Engineer: This site on a bacterial cupin is mostly loop, with glycines, prolines and alanines lying among charged groups. How does a nanobody grip a surface where many side chains offer so little to hold?

The target: NRKNCLRSRYKIMSPPAGPQWQDLLSSGKAKIISTIQPAHWNGAWHPDPKVQWIIPLKGTWFVQAMDGTRVEMGPGDISLGEDQLSRPDGAGHKGHLAGNVGDGPVTLLVVQLENEAPTAGQPCRFQ

The starting nanobody: QVQLQESGGGLVQPGGSLRLSCAASGSTISDSYVGWYRQAPGKQREPVAISLTPSDPDYAEPVKGRFTISRDNAQNKVYLQMNSLKPEDTAVYYCWLLDDDIPFMSWGQGTQVTVSS

Predicted complex (target, then binder):
């Protein structure tokens, strides 16, 4: 079972004076898309067409993997979708389910990588 | 803006057949993920079929062998052929589309299928 990797960024590092922490997430060509989902919007189970980062900017978004893991994410969290190779289960689930948890809109930034291949056979490396 | 319009629902006897159609505008289905969901009264929406080009379609187990999803790229339509219909197939059927180039998922408005004696 493939699942989206959730990579959380700490929103606020320790109070000032500490060294910066940096992590190179991706390098290459990308489409960058802003999406707003209305309250209570749910998608269909599907794999992402391409490897992509999803970054909530406002509101609370959820993503659920085929193994039942469900994560609610808000500003400061990031998700990496690399479930292009997922296989269907008997209930018709393939990929992930995602949508808007809240009673207000959620704003998402989507960074879709043009030439990135999904990481085959490995568990999510970032928690 | 992507718009999806289902048609072809109706009342049919058990064992009968229906063909649902989903006309898409604002996106090209040949480059998109498409699928069908259904929602029976009092139940949550559930997947029925998914078509990811160029892969073979996938189906939920209760409909395997009875339902077939297909595409007409020239008319930009998605179909669901439903054979050997059972009362438990009674539901509102929704098509959905995810544009591969700009990943927006869109839902249709739904079409009612009723399987009843």
């Amino acid at each position: 079972n493939r699942k989206n990797c959730l990579r959380s960024r700490y929103k606020i590092m320790s109070p000032p004076a500490g060294p910066q922490w940096q992590d190179l997430l991706s390098s290459g060509k990308a489409k960058i898309i802003s999406t707003i989902q209305p309250a209570h919007w749910n998608g269909a189970w599907h794999p992402d067409p391409k490897v992509q980062w999803i970054i909530p900017l406002k509101g609370t978004w959820f993503v659920q993997a085929m193994d039942g893991t469900r994560v609610e994410m808000g500003p400061g969290d990031i998700s990496l979708g690399e479930d292009q190779l997922s296989r269907p289960d008997g209930a018709g689930h393939k990929g992930h389910l995602a949508g808007n948890v809240g009673d207000g809109p959620v704003t998402l930034l989507v960074v879709q990588l043009e030439n990135e291949a999904p990481t085959a056979g490995q568990p999510c490396r970032f928690q | 803006q992507v718009q999806l319009q289902e048609s072809g629902g109706g009342l049919v006897q058990p064992g009968g057949s229906l063909r649902l159609s989903c006309a898409a505008s604002g996106s090209t289905i040949s480059d998109s993920y498409v699928g069908w969901y259904r929602q029976a009264p009092g139940k949550q929406r559930e997947p029925v079929a998914i078509s990811l080009t160029p892969s073979d379609p996938d189906y939920a187990e209760p409909v395997k062998g009875r339902f077939t999803i297909s595409r007409d790229n020239a008319q930009n339509k998605v179909y669901l052929q439903m054979n050997s219909l059972k009362p438990e197939d009674t539901a509102v059927y929704y098509c959905w589309l995810l544009d591969d180039d700009i990943p927006f998922m869109s839902w249709g408005q739904g079409t009612q299928v009723t399987v009843s004696s």

Analyst: It begins with nonpolar contacts, hydrogen bonds to the target's backbone and salt bridges to lysines. All structures and outcomes here come from comparing computed interfaces, not from measurement. Numbering is sequential along each chain rather than by an antibody scheme, and mutations are always in the binder. Each variant is compared with the parent sequence, the best design so far.

Engineer: What about L52M with F104Y? In CDR2, L52 rests against target P47 and K94, while F104 in CDR3 meets target I33.

Analyst: Predicted affinity is essentially unchanged, so the parent sequence stays. M52 keeps both partners, Y104 has no lasting contact, and binder D101 gains a backbone hydrogen bond to target K31. Methionine seems a reasonable nonpolar substitute for this leucine.

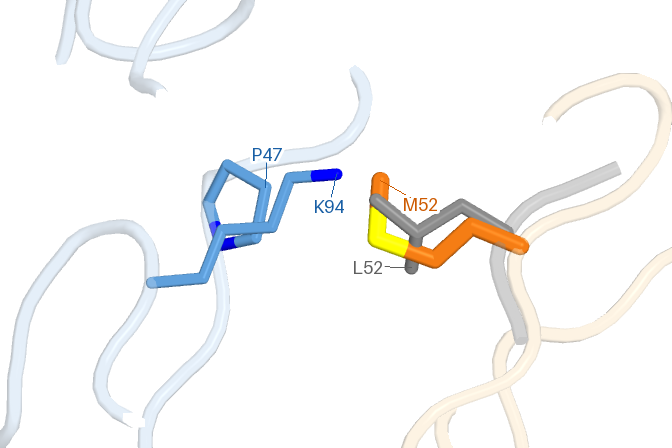
L52M is shown beside target P47 and K94, with the old side chain gray, the new one orange and target residues blue. Here and below, any dashes link polar atoms that lie close in one sampled model; some don't hold up in repeat predictions, and the text doesn't count them.

Engineer: And W96F with D101N? W96 lies against target A44 and H46, and D101 forms a salt bridge with target K31.

Analyst: This is a much poorer predicted binder, with no reliable placement on the target. The smaller ring, the lost charge or both could be responsible.

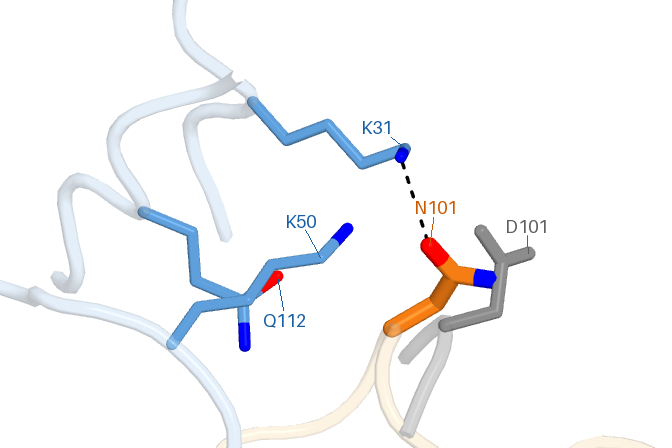
D101N is shown with target K31, K50 and Q112.

Engineer: Y33 in CDR1 covers target P47 and P49, and binder M105 lies along target W41, G43, A44 and H46. What do Y33M and M105Y do together?

Analyst: They are expected to reduce affinity sharply, and no convincing complex emerges. Aromatic faces often suit proline rings, which methionine may cover less well, and a rigid tyrosine may not fit where M105 does. Neither effect is isolated.

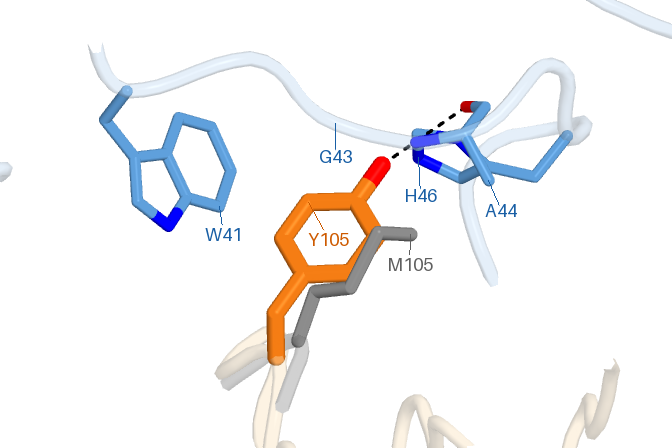
M105Y is shown with target W41, G43, A44 and H46.

Engineer: Suppose Y33L and D101L replace that ring over the target prolines and the partner of target K31.

Analyst: The result is a far poorer predicted binder whose position is unresolved. Leucine supplies neither an aromatic face nor a charge, and either loss could matter.

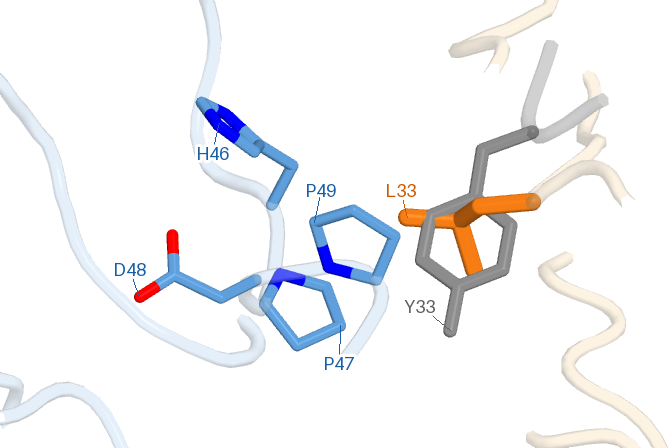
Y33L is shown with target H46, P47, D48 and P49.

Engineer: What about Y33K alone, at the same contact with target P47 and P49?

Analyst: That mutation is expected to reduce affinity greatly, leaving no dependable binding geometry. Position 33 therefore matters by itself, probably because a flexible, charged chain is a poor cover for prolines.

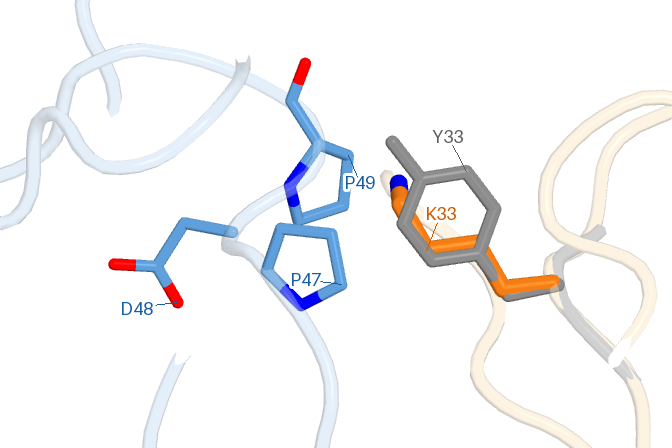
Y33K, laid onto the earlier design's pose, is shown with target P47, D48 and P49.

Engineer: L98 in CDR3 touches target H46 and P49. How does L98Y fare?

Analyst: It is a poorer predicted binder. Tyrosine keeps both contacts and adds a hydrogen bond to target Q52, so the contacts do not explain the decline. An extra hydrogen bond need not be a net gain.

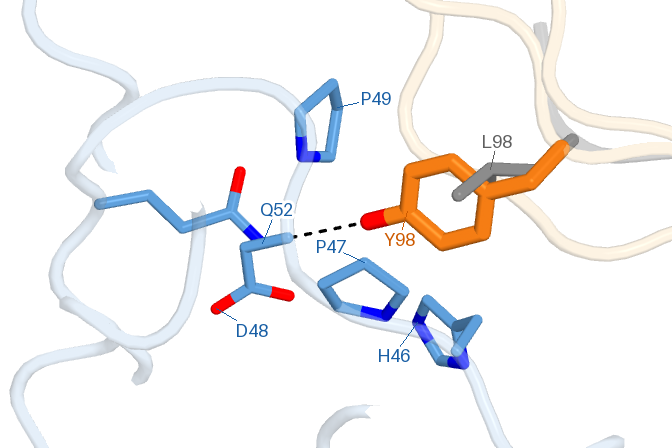
L98Y is shown with target H46, P47, D48, P49 and Q52.

Engineer: Take L52F with D101Q, changing the leucine beside target P47 and K94 and the aspartate paired with target K31.

Analyst: The pair is expected to reduce affinity severely, and the binder cannot be placed with confidence. Again a loss of charge at 101 accompanies a large drop, though the bulkier residue at 52 may contribute.

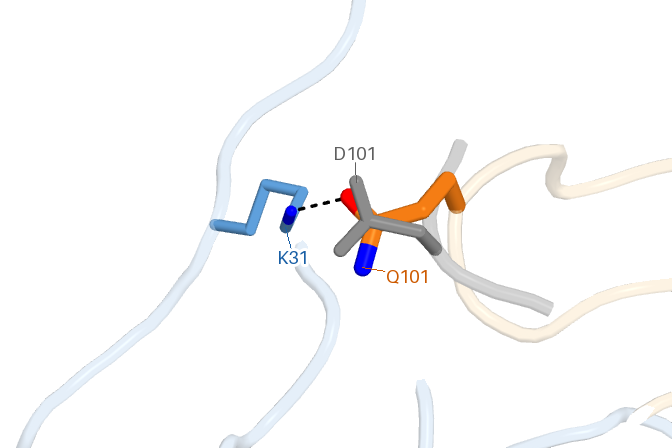
D101Q is shown with target K31.

Engineer: D58 in CDR2 touches target P88 and forms a salt bridge with target K94. What follows from D58L?

Analyst: A much poorer predicted binder, without a trustworthy bound arrangement. Leucine might suit the proline, but it cannot pair with lysine, which suggests that the charge is important.

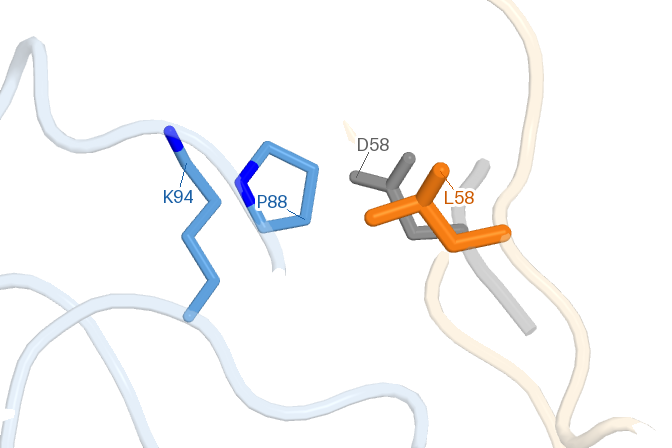
D58L is shown with target P88 and K94.

Engineer: And P103Q? That CDR3 proline sits against target I33.

Analyst: This variant is a better predicted binder and becomes the parent sequence. Q103 retains target I33, reaches target P49 and hydrogen-bonds to target Q52, while binder D101 gains a backbone hydrogen bond to target K31. Glutamine's length probably lets it keep a nonpolar contact while delivering its amide to a polar partner.

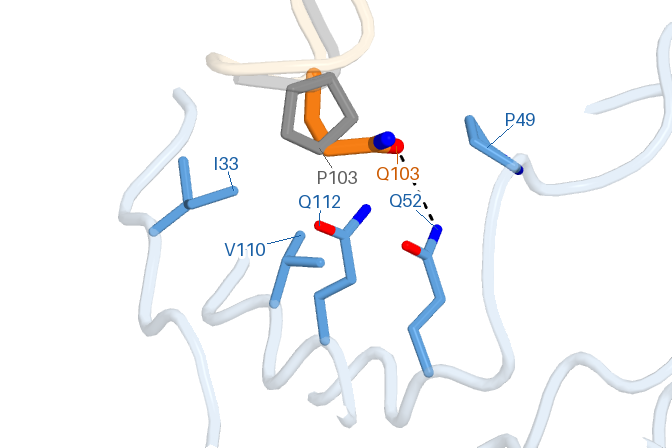
P103Q is shown with target I33, P49, Q52, V110 and Q112.

Engineer: With Q103 in place, what about L52I and L98R? The first leucine meets target P47 and K94, the second target H46 and P49.

Analyst: Together they are expected to reduce affinity greatly, and no clear binding mode appears. Arginine may be too long or too charged for that spot, and isoleucine's branching near the backbone may also interfere.

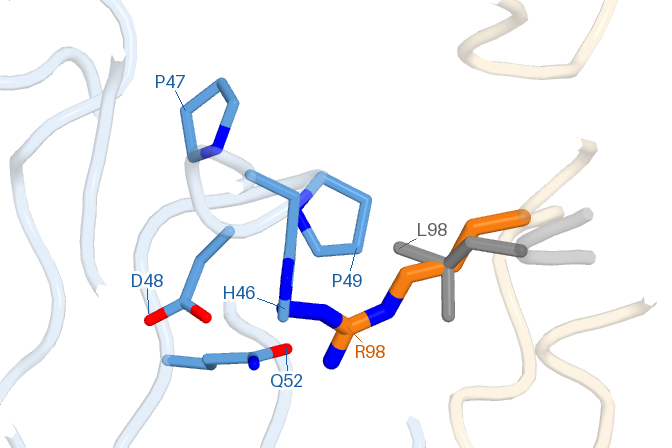
L98R is shown with target H46, P47, D48, P49 and Q52.

Engineer: How about Y33W, enlarging the ring over target P47 and P49?

Analyst: It is a poorer predicted binder. Tryptophan keeps both prolines and adds target D48, and binder I50 now touches target K94. Staying aromatic may explain why the loss is milder than with lysine, but the contacts do not show why tyrosine is preferred.

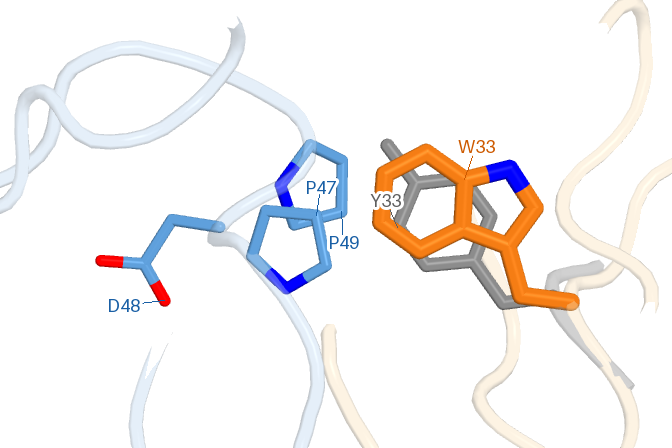
Y33W is shown with target P47, D48 and P49.

Engineer: Consider Y33R with I102L. The tyrosine covers those same prolines, while I102 in CDR3 only grazes target I33.

Analyst: That makes a far poorer predicted binder, with no credible placement. Arginine at 33 is the likelier cause, given the lysine result, although I102L cannot be ruled out.

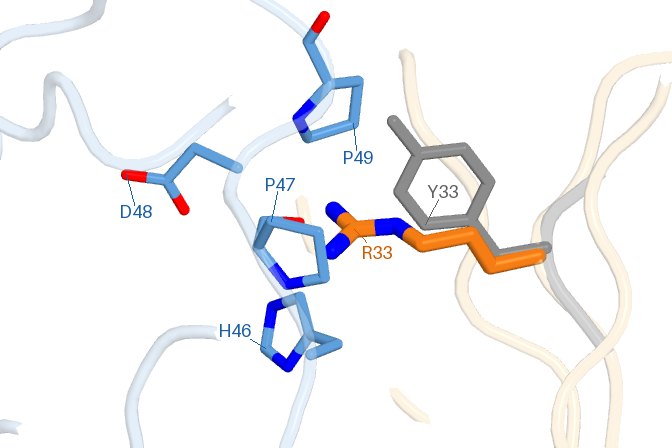
Y33R, laid onto the earlier design's pose, is shown with target H46, P47, D48 and P49.

Engineer: What of L52F with M105L? L52 contacts target P47 and K94, and M105 spans target W41, G43, A44 and H46.

Analyst: These are expected to reduce affinity. F52 makes no persistent contact, and L105 loses target H46, which binder W96 now touches. Both replacements are nonpolar, so a mismatch in shape at either position seems plausible.

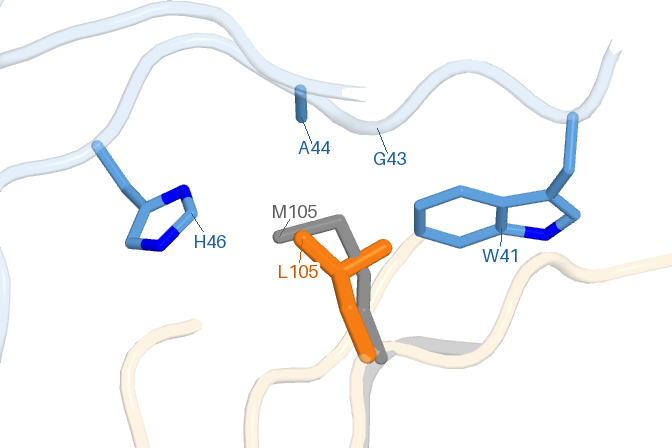
M105L is shown with target W41, G43, A44 and H46.

Engineer: Neither I29 in CDR1 nor T53 in CDR2 has a stable contact with the target. What happens with I29V and T53S?

Analyst: They are expected to enhance affinity, and both join Q103 in the parent sequence. Neither new residue engages the target steadily, but binder D56 gains a salt bridge to target K94, and framework W107 reaches target W41. The smaller side chains may let the loops settle differently, though their separate roles are unknown.

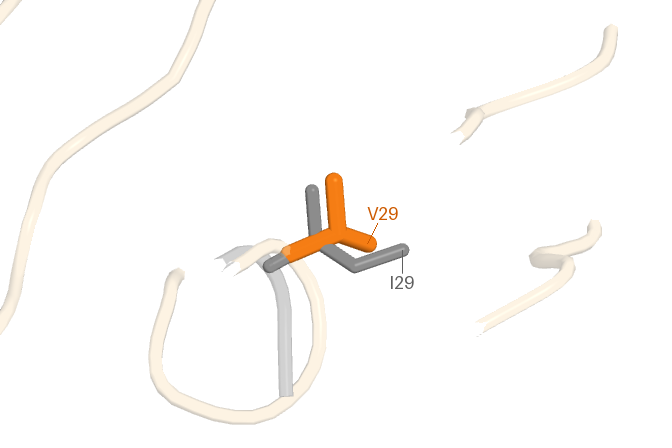
I29V is shown with no target residue close enough to be drawn.

Engineer: What if Q103P now restores the proline? The glutamine touches target I33 and P49 and hydrogen-bonds to target Q52.

Analyst: The reversion is a poorer predicted binder. Proline keeps only target I33, which supports the idea that glutamine's additional contacts help in this background too.

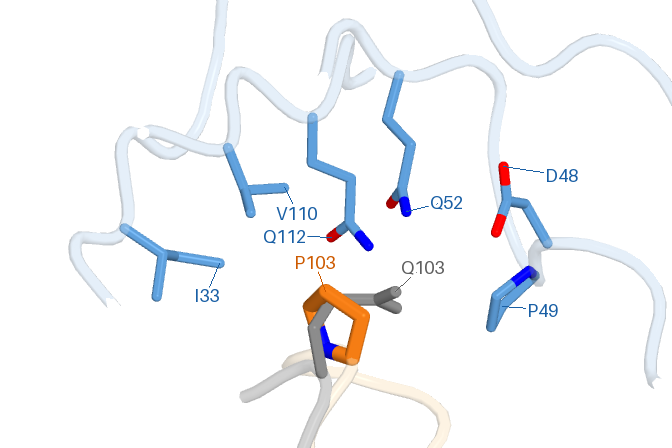
Q103P is shown with target I33, D48, P49, Q52, V110 and Q112.

Engineer: And Q103P combined with T28D? Unlike that glutamine, T28 in CDR1 has no regular target partner.

Analyst: This combination is also expected to reduce affinity. P103 touches target I33 and V110, and binder D101 gains a salt bridge to target K50 but loses its backbone hydrogen bond to target K31. The new contacts apparently do not make up for the glutamine.

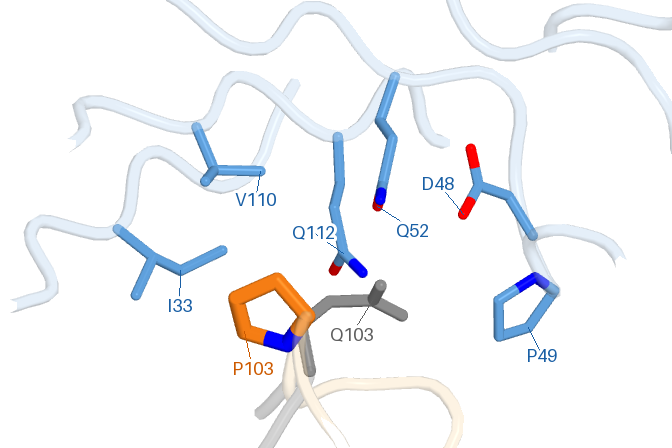
Q103P is shown near target I33, D48, P49, Q52, V110 and Q112.

Engineer: How do W96Y and Q103S compare? In the parent sequence, W96 rests on target A44, and Q103 reaches target I33, P49 and Q52.

Analyst: They give a much poorer predicted binder whose docking is uncertain. Serine is probably too short to reach target Q52. Both variants that shrink W96 fare badly, but each carries another mutation.

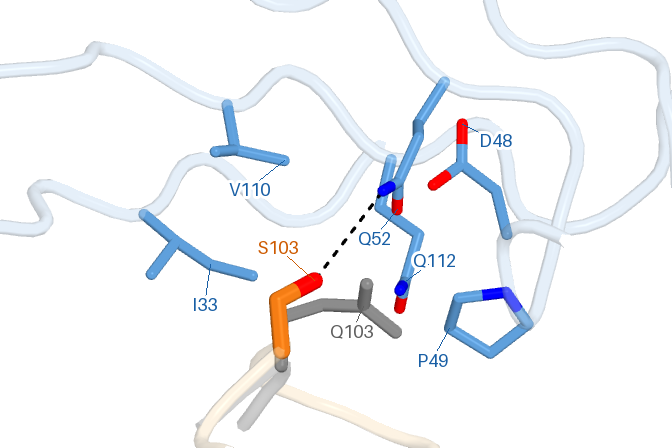
Q103S is shown with target I33, D48, P49, Q52, V110 and Q112.

Engineer: What does L98K do alone, where leucine meets target H46 and P49?

Analyst: It is expected to reduce affinity steeply, with no well-defined complex. Alongside the arginine and tyrosine variants, this suggests that the spot suits a modest nonpolar side chain and tolerates positive charge less than added bulk.

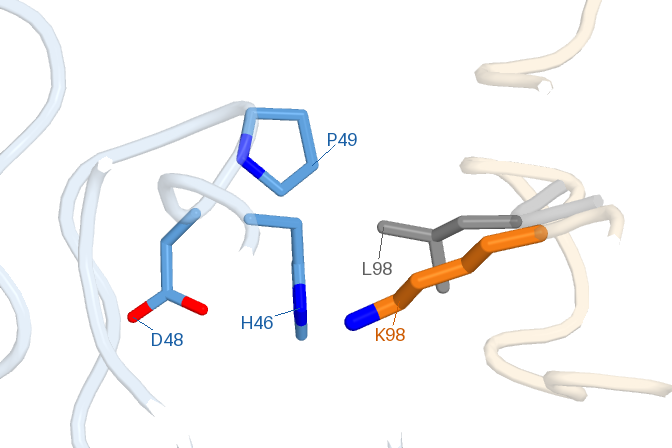
L98K is shown with target H46, D48 and P49.

Engineer: Which design comes out best overall?

Analyst: The one carrying I29V, T53S and P103Q. It is a far better predicted binder than the start, with moderate confidence in its modelled interface.

Its sequence: QVQLQESGGGLVQPGGSLRLSCAASGSTVSDSYVGWYRQAPGKQREPVAISLSPSDPDYAEPVKGRFTISRDNAQNKVYLQMNSLKPEDTAVYYCWLLDDDIQFMSWGQGTQVTVSS

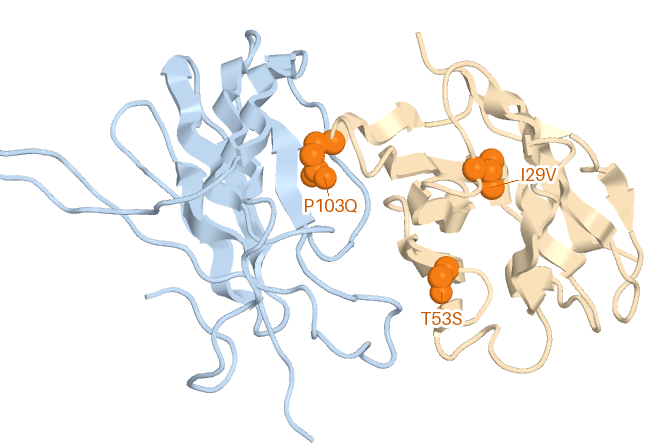
The whole final complex is shown with the target pale blue, the binder pale orange and the side chains that differ from the start as orange spheres.

Engineer: So what does this target want from a binder?

Analyst: The predictions favor well-fitted cover for target H46, P47 and P49, with tyrosine at binder position 33, leucine at 98, and leucine or perhaps methionine at 52. They favor glutamine at 103 to reach target Q52, and acidic partners for the target's lysines: binder D56 and D58 for K94, and binder D101 for K31. Binder W96 and M105 cover the loop around target A44, although the case for keeping them, as for D101, rests on paired mutations. Framework Y37, E61 and W107 supply hydrogen bonds to the target's backbone, but no variant tests them. Away from direct contact, binder V29 and S53 are favored as a pair.

The predictions argue against positive charge at binder positions 33 and 98, against removing the acids at 58 and 101, and against larger rings at 33 or 98, even when those rings add contacts.